Minibinder variants against a Marinomonas GCN5-related N-acetyltransferase

A leucine at the very end of the target chain is the most distinctive residue of this site on a GCN5-related N-acetyltransferase from Marinomonas. It gives a hydrophobic tip to a tail that lies beside a largely polar, helical surface. The starting design, a 75-residue minibinder, lays three strands across the site and meets the tail with its first strand and first helix.

Target sequence: MITWHCQAFSELANYTLYDLLKLRSDVFVVEQNCVFPDMDNLDTLPNTRHLFALQNNKVVAYVRLLAKGDCYPDHSSIGRVVVAQESRKDKLGHVLMTNAIKETLNLWPDSPIKIGAQSHLERFYQSHGFITVSEPYMEDGIEHYLMTRETEVSL

Starting design: SEEEIEEAAERVTEFLRRNKDLIKEAFAKQGKRLVSRNYTIDENGDILIFFYYRDLATGRVDFETLTIKKSEYLN

Co-folded model of the target and the binder:
Amino acid sequence: MITWHCQAFSELANYTLYDLLKLRSDVFVVEQNCVFPDMDNLDTLPNTRHLFALQNNKVVAYVRLLAKGDCYPDHSSIGRVVVAQESRKDKLGHVLMTNAIKETLNLWPDSPIKIGAQSHLERFYQSHGFITVSEPYMEDGIEHYLMTRETEVSL
Amino acid sequence: SEEEIEEAAERVTEFLRRNKDLIKEAFAKQGKRLVSRNYTIDENGDILIFFYYRDLATGRVDFETLTIKKSEYLN
């Protein structure tokens, strides 16, 4: 059974916090071999939310939600999107992003979303309503696009 | 395959075009205003459409999923 949780930094239990950060480190730093300061002090901001999925008391998916003004002056943001390696055979990445958008819309209903997306994930984010709004740029040695999503999208 | 992906995209577009008023009405009868939708194609070739809605009584956003099986749009 997968359960979804959305918590501020101060609400996280110590073991949950460790498991979230371990998942981020294992994937972004170790698996992807990308040297960067993953823990960037945005994790502890009062409006930041940590959205995660638990299965068998283990964190299997995670995303960080940032309020308007904390990363982008006029947008909220979704970042640190990660699924545990053993859980990647499913549509869990799509369910994670769907829940992230749902939670972001509930937290900040008037704020559009902006992300710095790795360029190879552009189609994944487009399927969730994001539109590319920049030329490609390099960040941490990896090509990115800025992408935005409006709060409501016509059928 | 690329052909299957293109066919799924065309099927989703036509499904939404043909049914958008009916879909909006179905949500409205439950006190829900449809606010957006996304779709993806899963590993089996099935189309998953995510309908985001606002519950008008609570103001909360949630979503519902519709699945279109590969067998239903390729034949």
């Amino acid at each position: 059974m997968i359960t979804w949780h959305c918590q501020a930094f101060s609400e996280l239990a110590n073991y949950t916090l460790y498991d979230l950060l371990k998942l981020r480190s294992d994937v972004f730093v170790v698996e992807q071999n990308c040297v960067f300061p993953d823990m960037d002090n945005l994790d502890t901001l009062p409006n930041t939310r940590h959205l995660f999925a638990l299965q068998n008391n283990k964190v299997v998916a995670y995303v960080r939600l940032l309020a308007k003004g904390d990363c982008y002056p006029d947008h909220s943001s979704i970042g640190r999107v990660v699924v545990a390696q053993e859980s990647r055979k499913d549509k869990l990445g799509h369910v994670l992003m769907t829940n992230a958008i749902k939670e972001t819309l509930n937290l900040w209903p008037d704020s559009p979303i902006k992300i710095g997306a790795q360029s190879h994930l552009e189609r994944f984010y487009q399927s969730h309503g994001f539109i590319t709004v920049s030329e490609p740029y390099m960040e941490d040695g990896i090509e990115h696009y800025l992408m935005t999503r409006e709060t409501e999208v016509s059928l | 395959s690329e052909e299957e992906i293109e066919e799924a995209a065309e099927r989703v577009t036509e499904f939404l075009r043909r049914n958008k008023d009916l879909i909006k009405e179905a949500f409205a009868k439950q006190g829900k205003r449809l606010v957006s939708r996304n779709y993806t194609i899963d590993e089996n070739g099935d189309i998953l459409i995510f309908f985001y809605y606002r519950d008008l009584a609570t103001g909360r956003v949630d979503f519902e999923t519709l699945t279109i099986k590969k067998s239903e749009y390729l034949n």

All structures and binding outcomes here are computed, and none has been measured. Each variant is made from the best design so far and compared with it.

R33Y leaves predicted affinity about the same. In the binder's first strand, Arg33 forms a salt bridge with target Glu152, whereas tyrosine finds no lasting partner. Other contacts along the tail shift too, but the salt bridge appears dispensable.

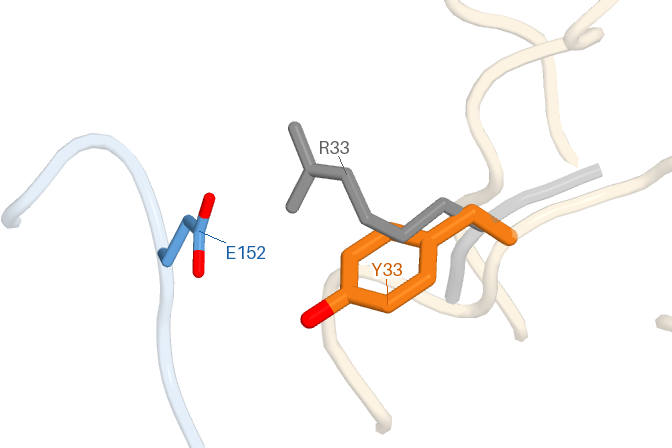
R33Y beside target Glu152, with the old side chain in gray, the new one in orange and the target in blue. In every panel, a dashed line is a polar contact in that particular model; the text goes by what most predictions agree on, which may be fewer bonds.

D62I, in the third strand, is level with the start by the score. Aspartate and isoleucine both only graze target Lys102, which may be why removing the charge matters so little.

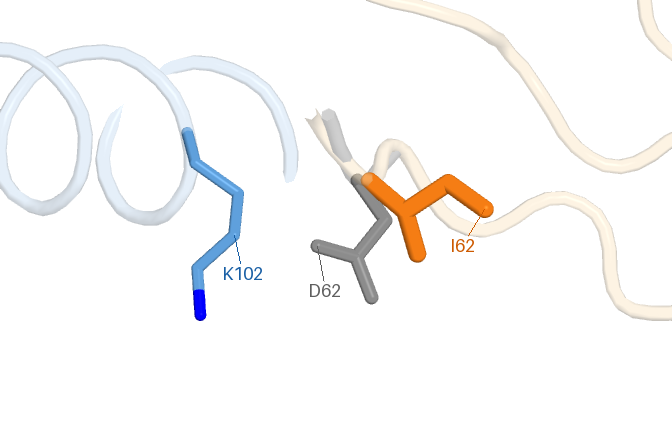
D62I beside target Lys102.

With K20R, predicted affinity is essentially unchanged. Either long, positive side chain reaches from the binder's first helix to rest against the target's terminal Leu155.

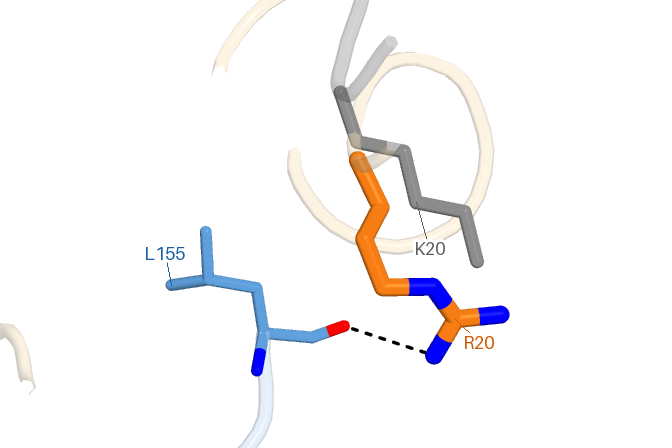
K20R beside target Leu155.

N38F makes no clear difference by the score. First-strand Asn38 lies against target His128, and phenylalanine extends that contact to Ser127. Binder Thr40 meanwhile loses its hydrogen bond to target His94, so gain and loss may cancel.

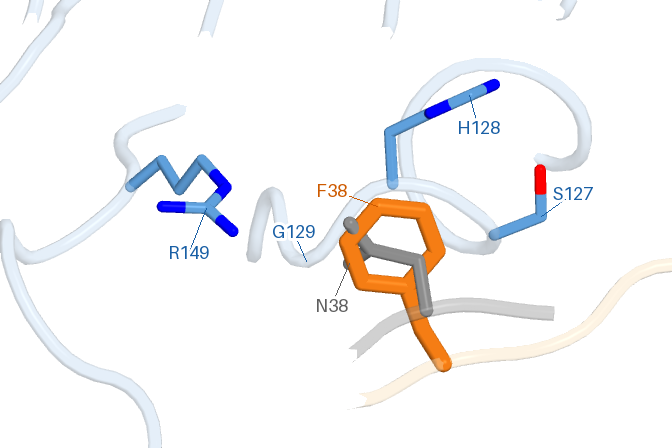
N38F with target Ser127, His128, Gly129 and Arg149.

Predicted affinity holds steady with L48F. This second-strand position leans on target Lys91 as either leucine or phenylalanine, and the ring picks up no further partner.

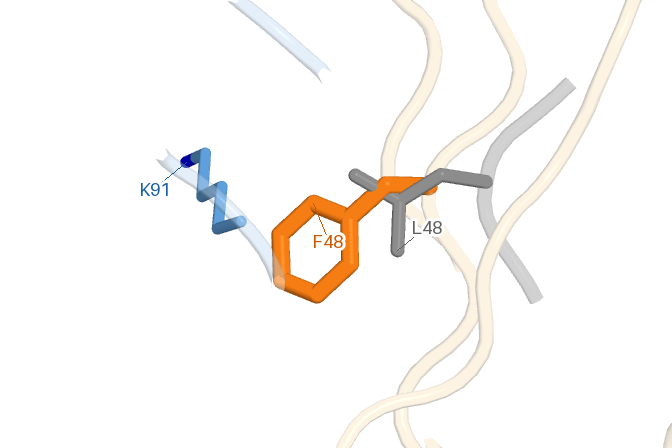
L48F beside target Lys91.

F63Y is about even by the score, and the starting design remains the best design so far. Third-strand Phe63 covers target Thr98, Asn99 and Lys102. Tyrosine keeps the contacts with Thr98 and Lys102, and its hydroxyl brings no evident benefit.

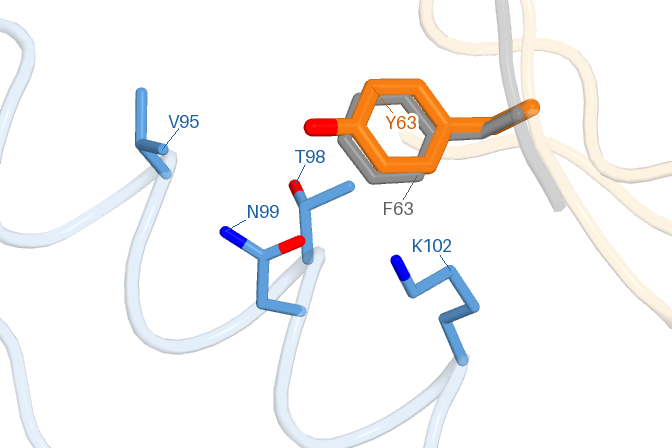
F63Y with target Val95, Thr98, Asn99 and Lys102.

V35L gives higher predicted affinity and is carried forward. In the first strand, Val35 sits against target Glu152 and shares a backbone hydrogen bond with target Val153, while leucine shows only the Glu152 contact in this model. Elsewhere, binder Phe50 gains target His128 and binder Thr40 loses its hydrogen bond to His94. The longer side chain may seat the sheet differently, but these mixed contacts do not clearly explain the gain.

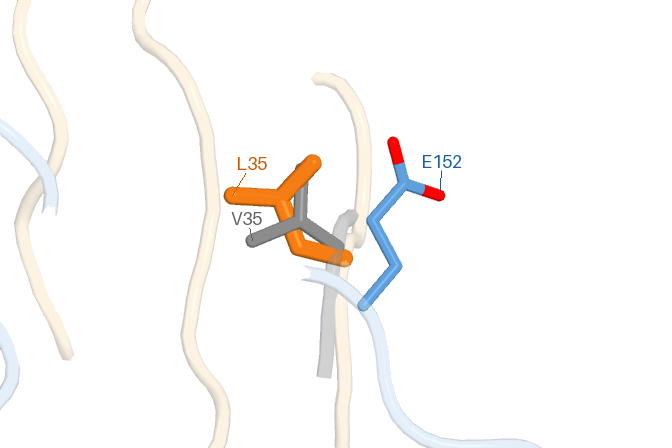
V35L beside target Glu152.

L48W is inferior by the score and is set aside. Binder Leu48 now touches both Lys91 and His94 of the target, whereas tryptophan touches only Lys91. Nearby contacts rearrange, with binder Phe50 leaving target His128 and binder Asn38 losing a hydrogen bond to target Arg149. Since phenylalanine is tolerated in the starting design, the larger indole may exceed the room available.

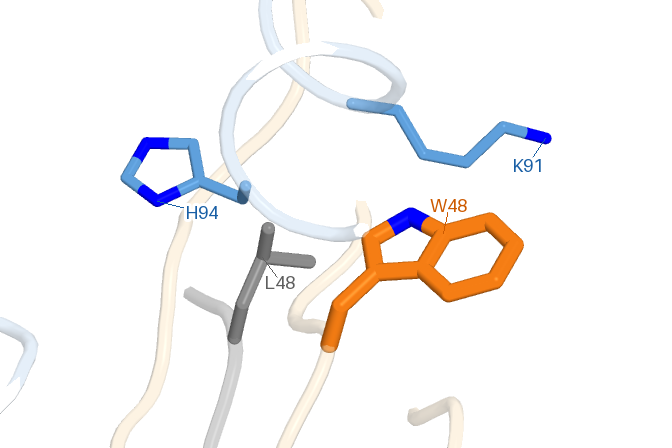
L48W with target Lys91 and His94.

With Y52I, predicted affinity is far higher, making V35L+Y52I the best design so far. Tyrosine and isoleucine at this second-strand position both contact target Thr98 and Ile101. Neighboring binder Phe50 trades target His128 for Val95, and the bond from Asn38 to target Arg149 disappears. A compact, β-branched side chain suits a strand and plausibly lets the sheet fit the target helix more snugly.

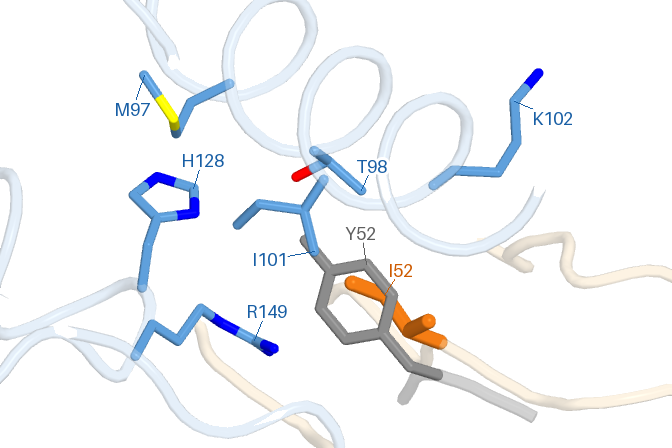
Y52I with target Met97, Thr98, Ile101, Lys102, His128 and Arg149.

D62P is far inferior by the score and is dropped. Binder Asp62 only brushes target Lys102, yet with proline the binder cannot be placed reliably on the target. Isoleucine is tolerated here, so the backbone is the likely problem: proline lacks an amide hydrogen and could distort the strand between two interface residues.

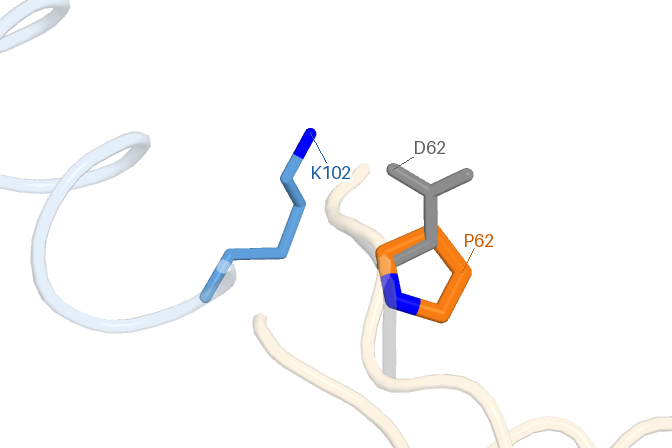
D62P laid onto the earlier design's pose, beside target Lys102.

R54L lowers predicted affinity and is not kept. Second-strand Arg54 has a marginal contact with target Pro109, and leucine has no persistent contact at all. So small a loss does not readily explain the result.

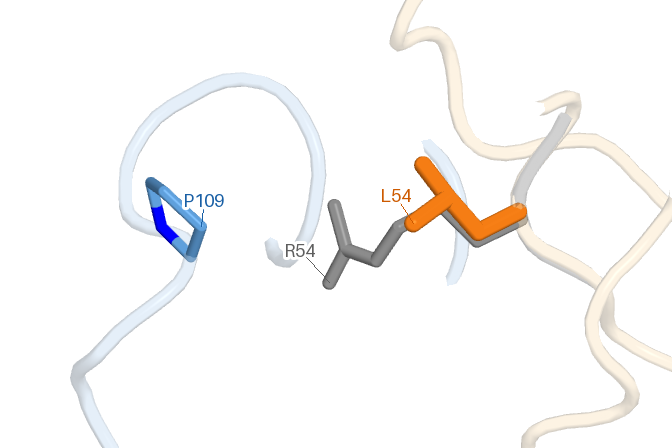
R54L beside target Pro109.

F63Y, now made on V35L+Y52I, leaves predicted affinity about where it is, and phenylalanine stays. Tyrosine preserves the packing against target Thr98, Asn99 and Lys102 and adds a hydrogen bond to Asn99. That bond may only repay the cost of taking the polar groups out of water.

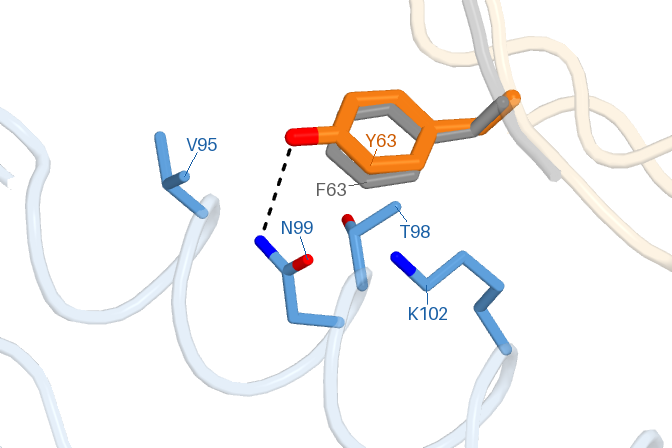
F63Y with target Val95, Thr98, Asn99 and Lys102.

Predicted affinity is far lower with V61E, which is discarded. Third-strand Val61 nestles against target Lys102, Leu105 and Asn106, with a backbone hydrogen bond to Asn106. The glutamate variant yields no trustworthy arrangement of the complex, so its contacts are unknown. A charge is probably costly against Leu105, even with a lysine nearby.

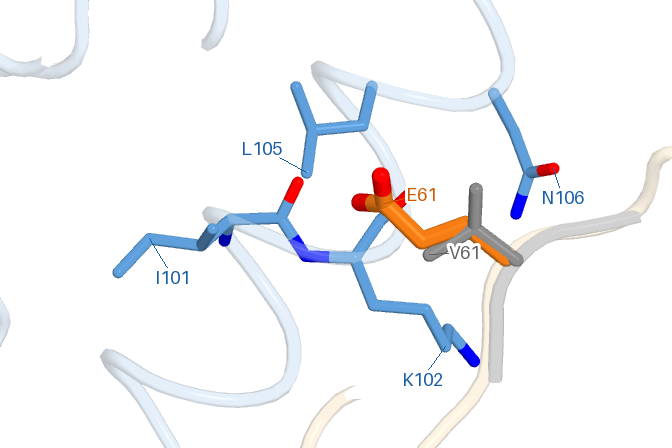
V61E laid onto the earlier design's pose, with target Ile101, Lys102, Leu105 and Asn106.

Y39V is far superior by the score and joins V35L+Y52I. First-strand Tyr39 has no stable target contact, and valine only skims target Ser127. The new interactions lie farther along the binder, where the Ile41 backbone hydrogen-bonds to target His94, and loop residue Glu43 meets target Lys89 and bonds to the backbone of Asp90. Valine seems to act indirectly, by positioning the strand and the loop after it.

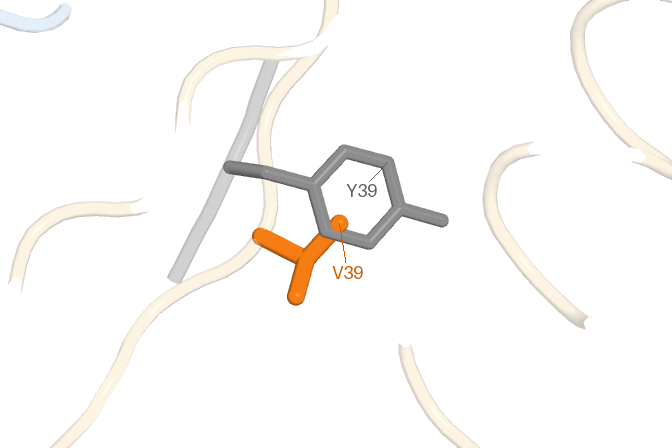
Y39V, with no target residue close enough to be drawn.

I52F makes predicted affinity far lower, so isoleucine stays. Phenylalanine retains target Thr98 and Ile101 and also reaches Lys102, but binder Val61 loses Lys102, Phe50 loses target Val95 and Glu43 loses its packing against target Asp90. With tyrosine also well behind isoleucine, an aromatic ring here probably displaces its neighbors.

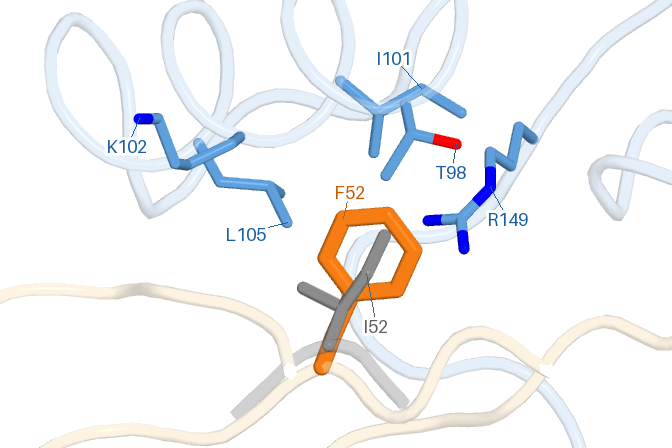
I52F with target Thr98, Ile101, Lys102, Leu105 and Arg149.

By the score, V39N is far inferior, and valine is retained. Asparagine grazes target Ser127 just as valine does, but the backbone hydrogen bond from binder Ile41 to target His94 is gone. Being smaller than tyrosine is apparently not enough, and valine's nonpolar, strand-favoring shape may be what matters.

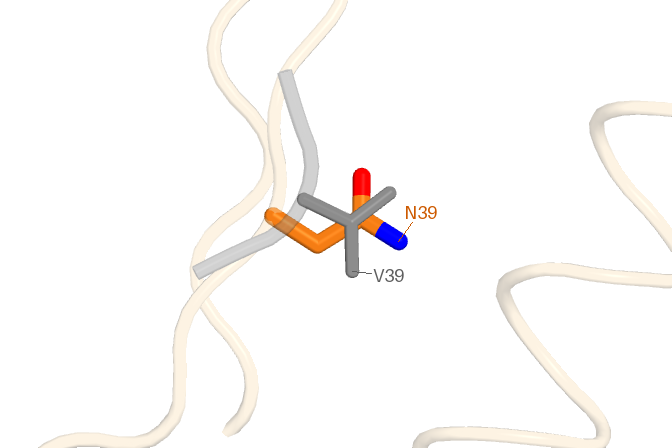
V39N, with no target residue near enough to be shown.

R17Q has lower predicted affinity and is left out. Arginine and glutamine at this first-helix position both make only glancing contact with target Leu155. Some packing is gained elsewhere, while binder Glu43 loses a hydrogen bond to the backbone of target Lys91. The local contacts offer no clear cause.

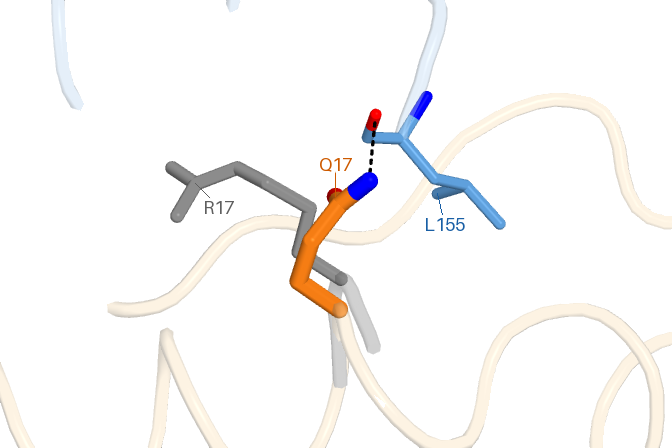
R17Q beside target Leu155.

R37V roughly ties with the best design so far by the score and is not adopted. Valine lies against target Leu155 from the first strand, as arginine does, suggesting that this contact needs no charge. Elsewhere, added packing on target His94, Ser127 and His128 may offset contacts lost by binder Lys20 and Glu43.

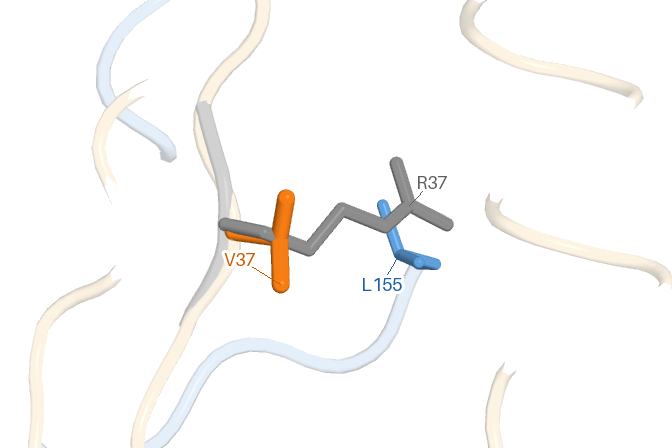
R37V beside target Leu155.

The best design overall is V35L+Y39V+Y52I. Its predicted affinity is far higher than that of the start, and its interface is modelled with confidence.

Final sequence: SEEEIEEAAERVTEFLRRNKDLIKEAFAKQGKRLLSRNVTIDENGDILIFFIYRDLATGRVDFETLTIKKSEYLN

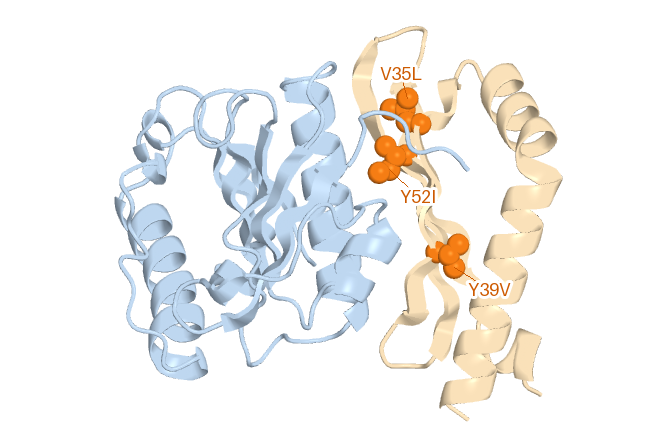
The whole final complex, with the target in pale blue, the binder in pale orange and the side chains that differ from the start as orange spheres.

The predictions favor a closely fitting, nonpolar sheet face over the target helix that runs from Asp90 to Asn106. Binder position 52 does best with a compact, branched isoleucine against target Thr98 and Ile101, and position 61 with valine against Lys102, Leu105 and Asn106. Binder Leu48, Phe50 and Phe63 complete this face, with phenylalanine tolerated at 48 and tyrosine at 63. In the first strand, they favor leucine at 35 beside target Glu152, and valine at 39, which seems to help binder Ile41 and Glu43 reach the beginning of the target helix.

Around the target's tail, binder positions 20, 33 and 37 accept the alternatives tried, while the arginines at 17 and 54 are predicted to be worth keeping despite their sparse contacts. For predicted affinity, the things to avoid are an aromatic ring at 52, tryptophan at 48, tyrosine or asparagine at 39, glutamate at 61 and proline at 62.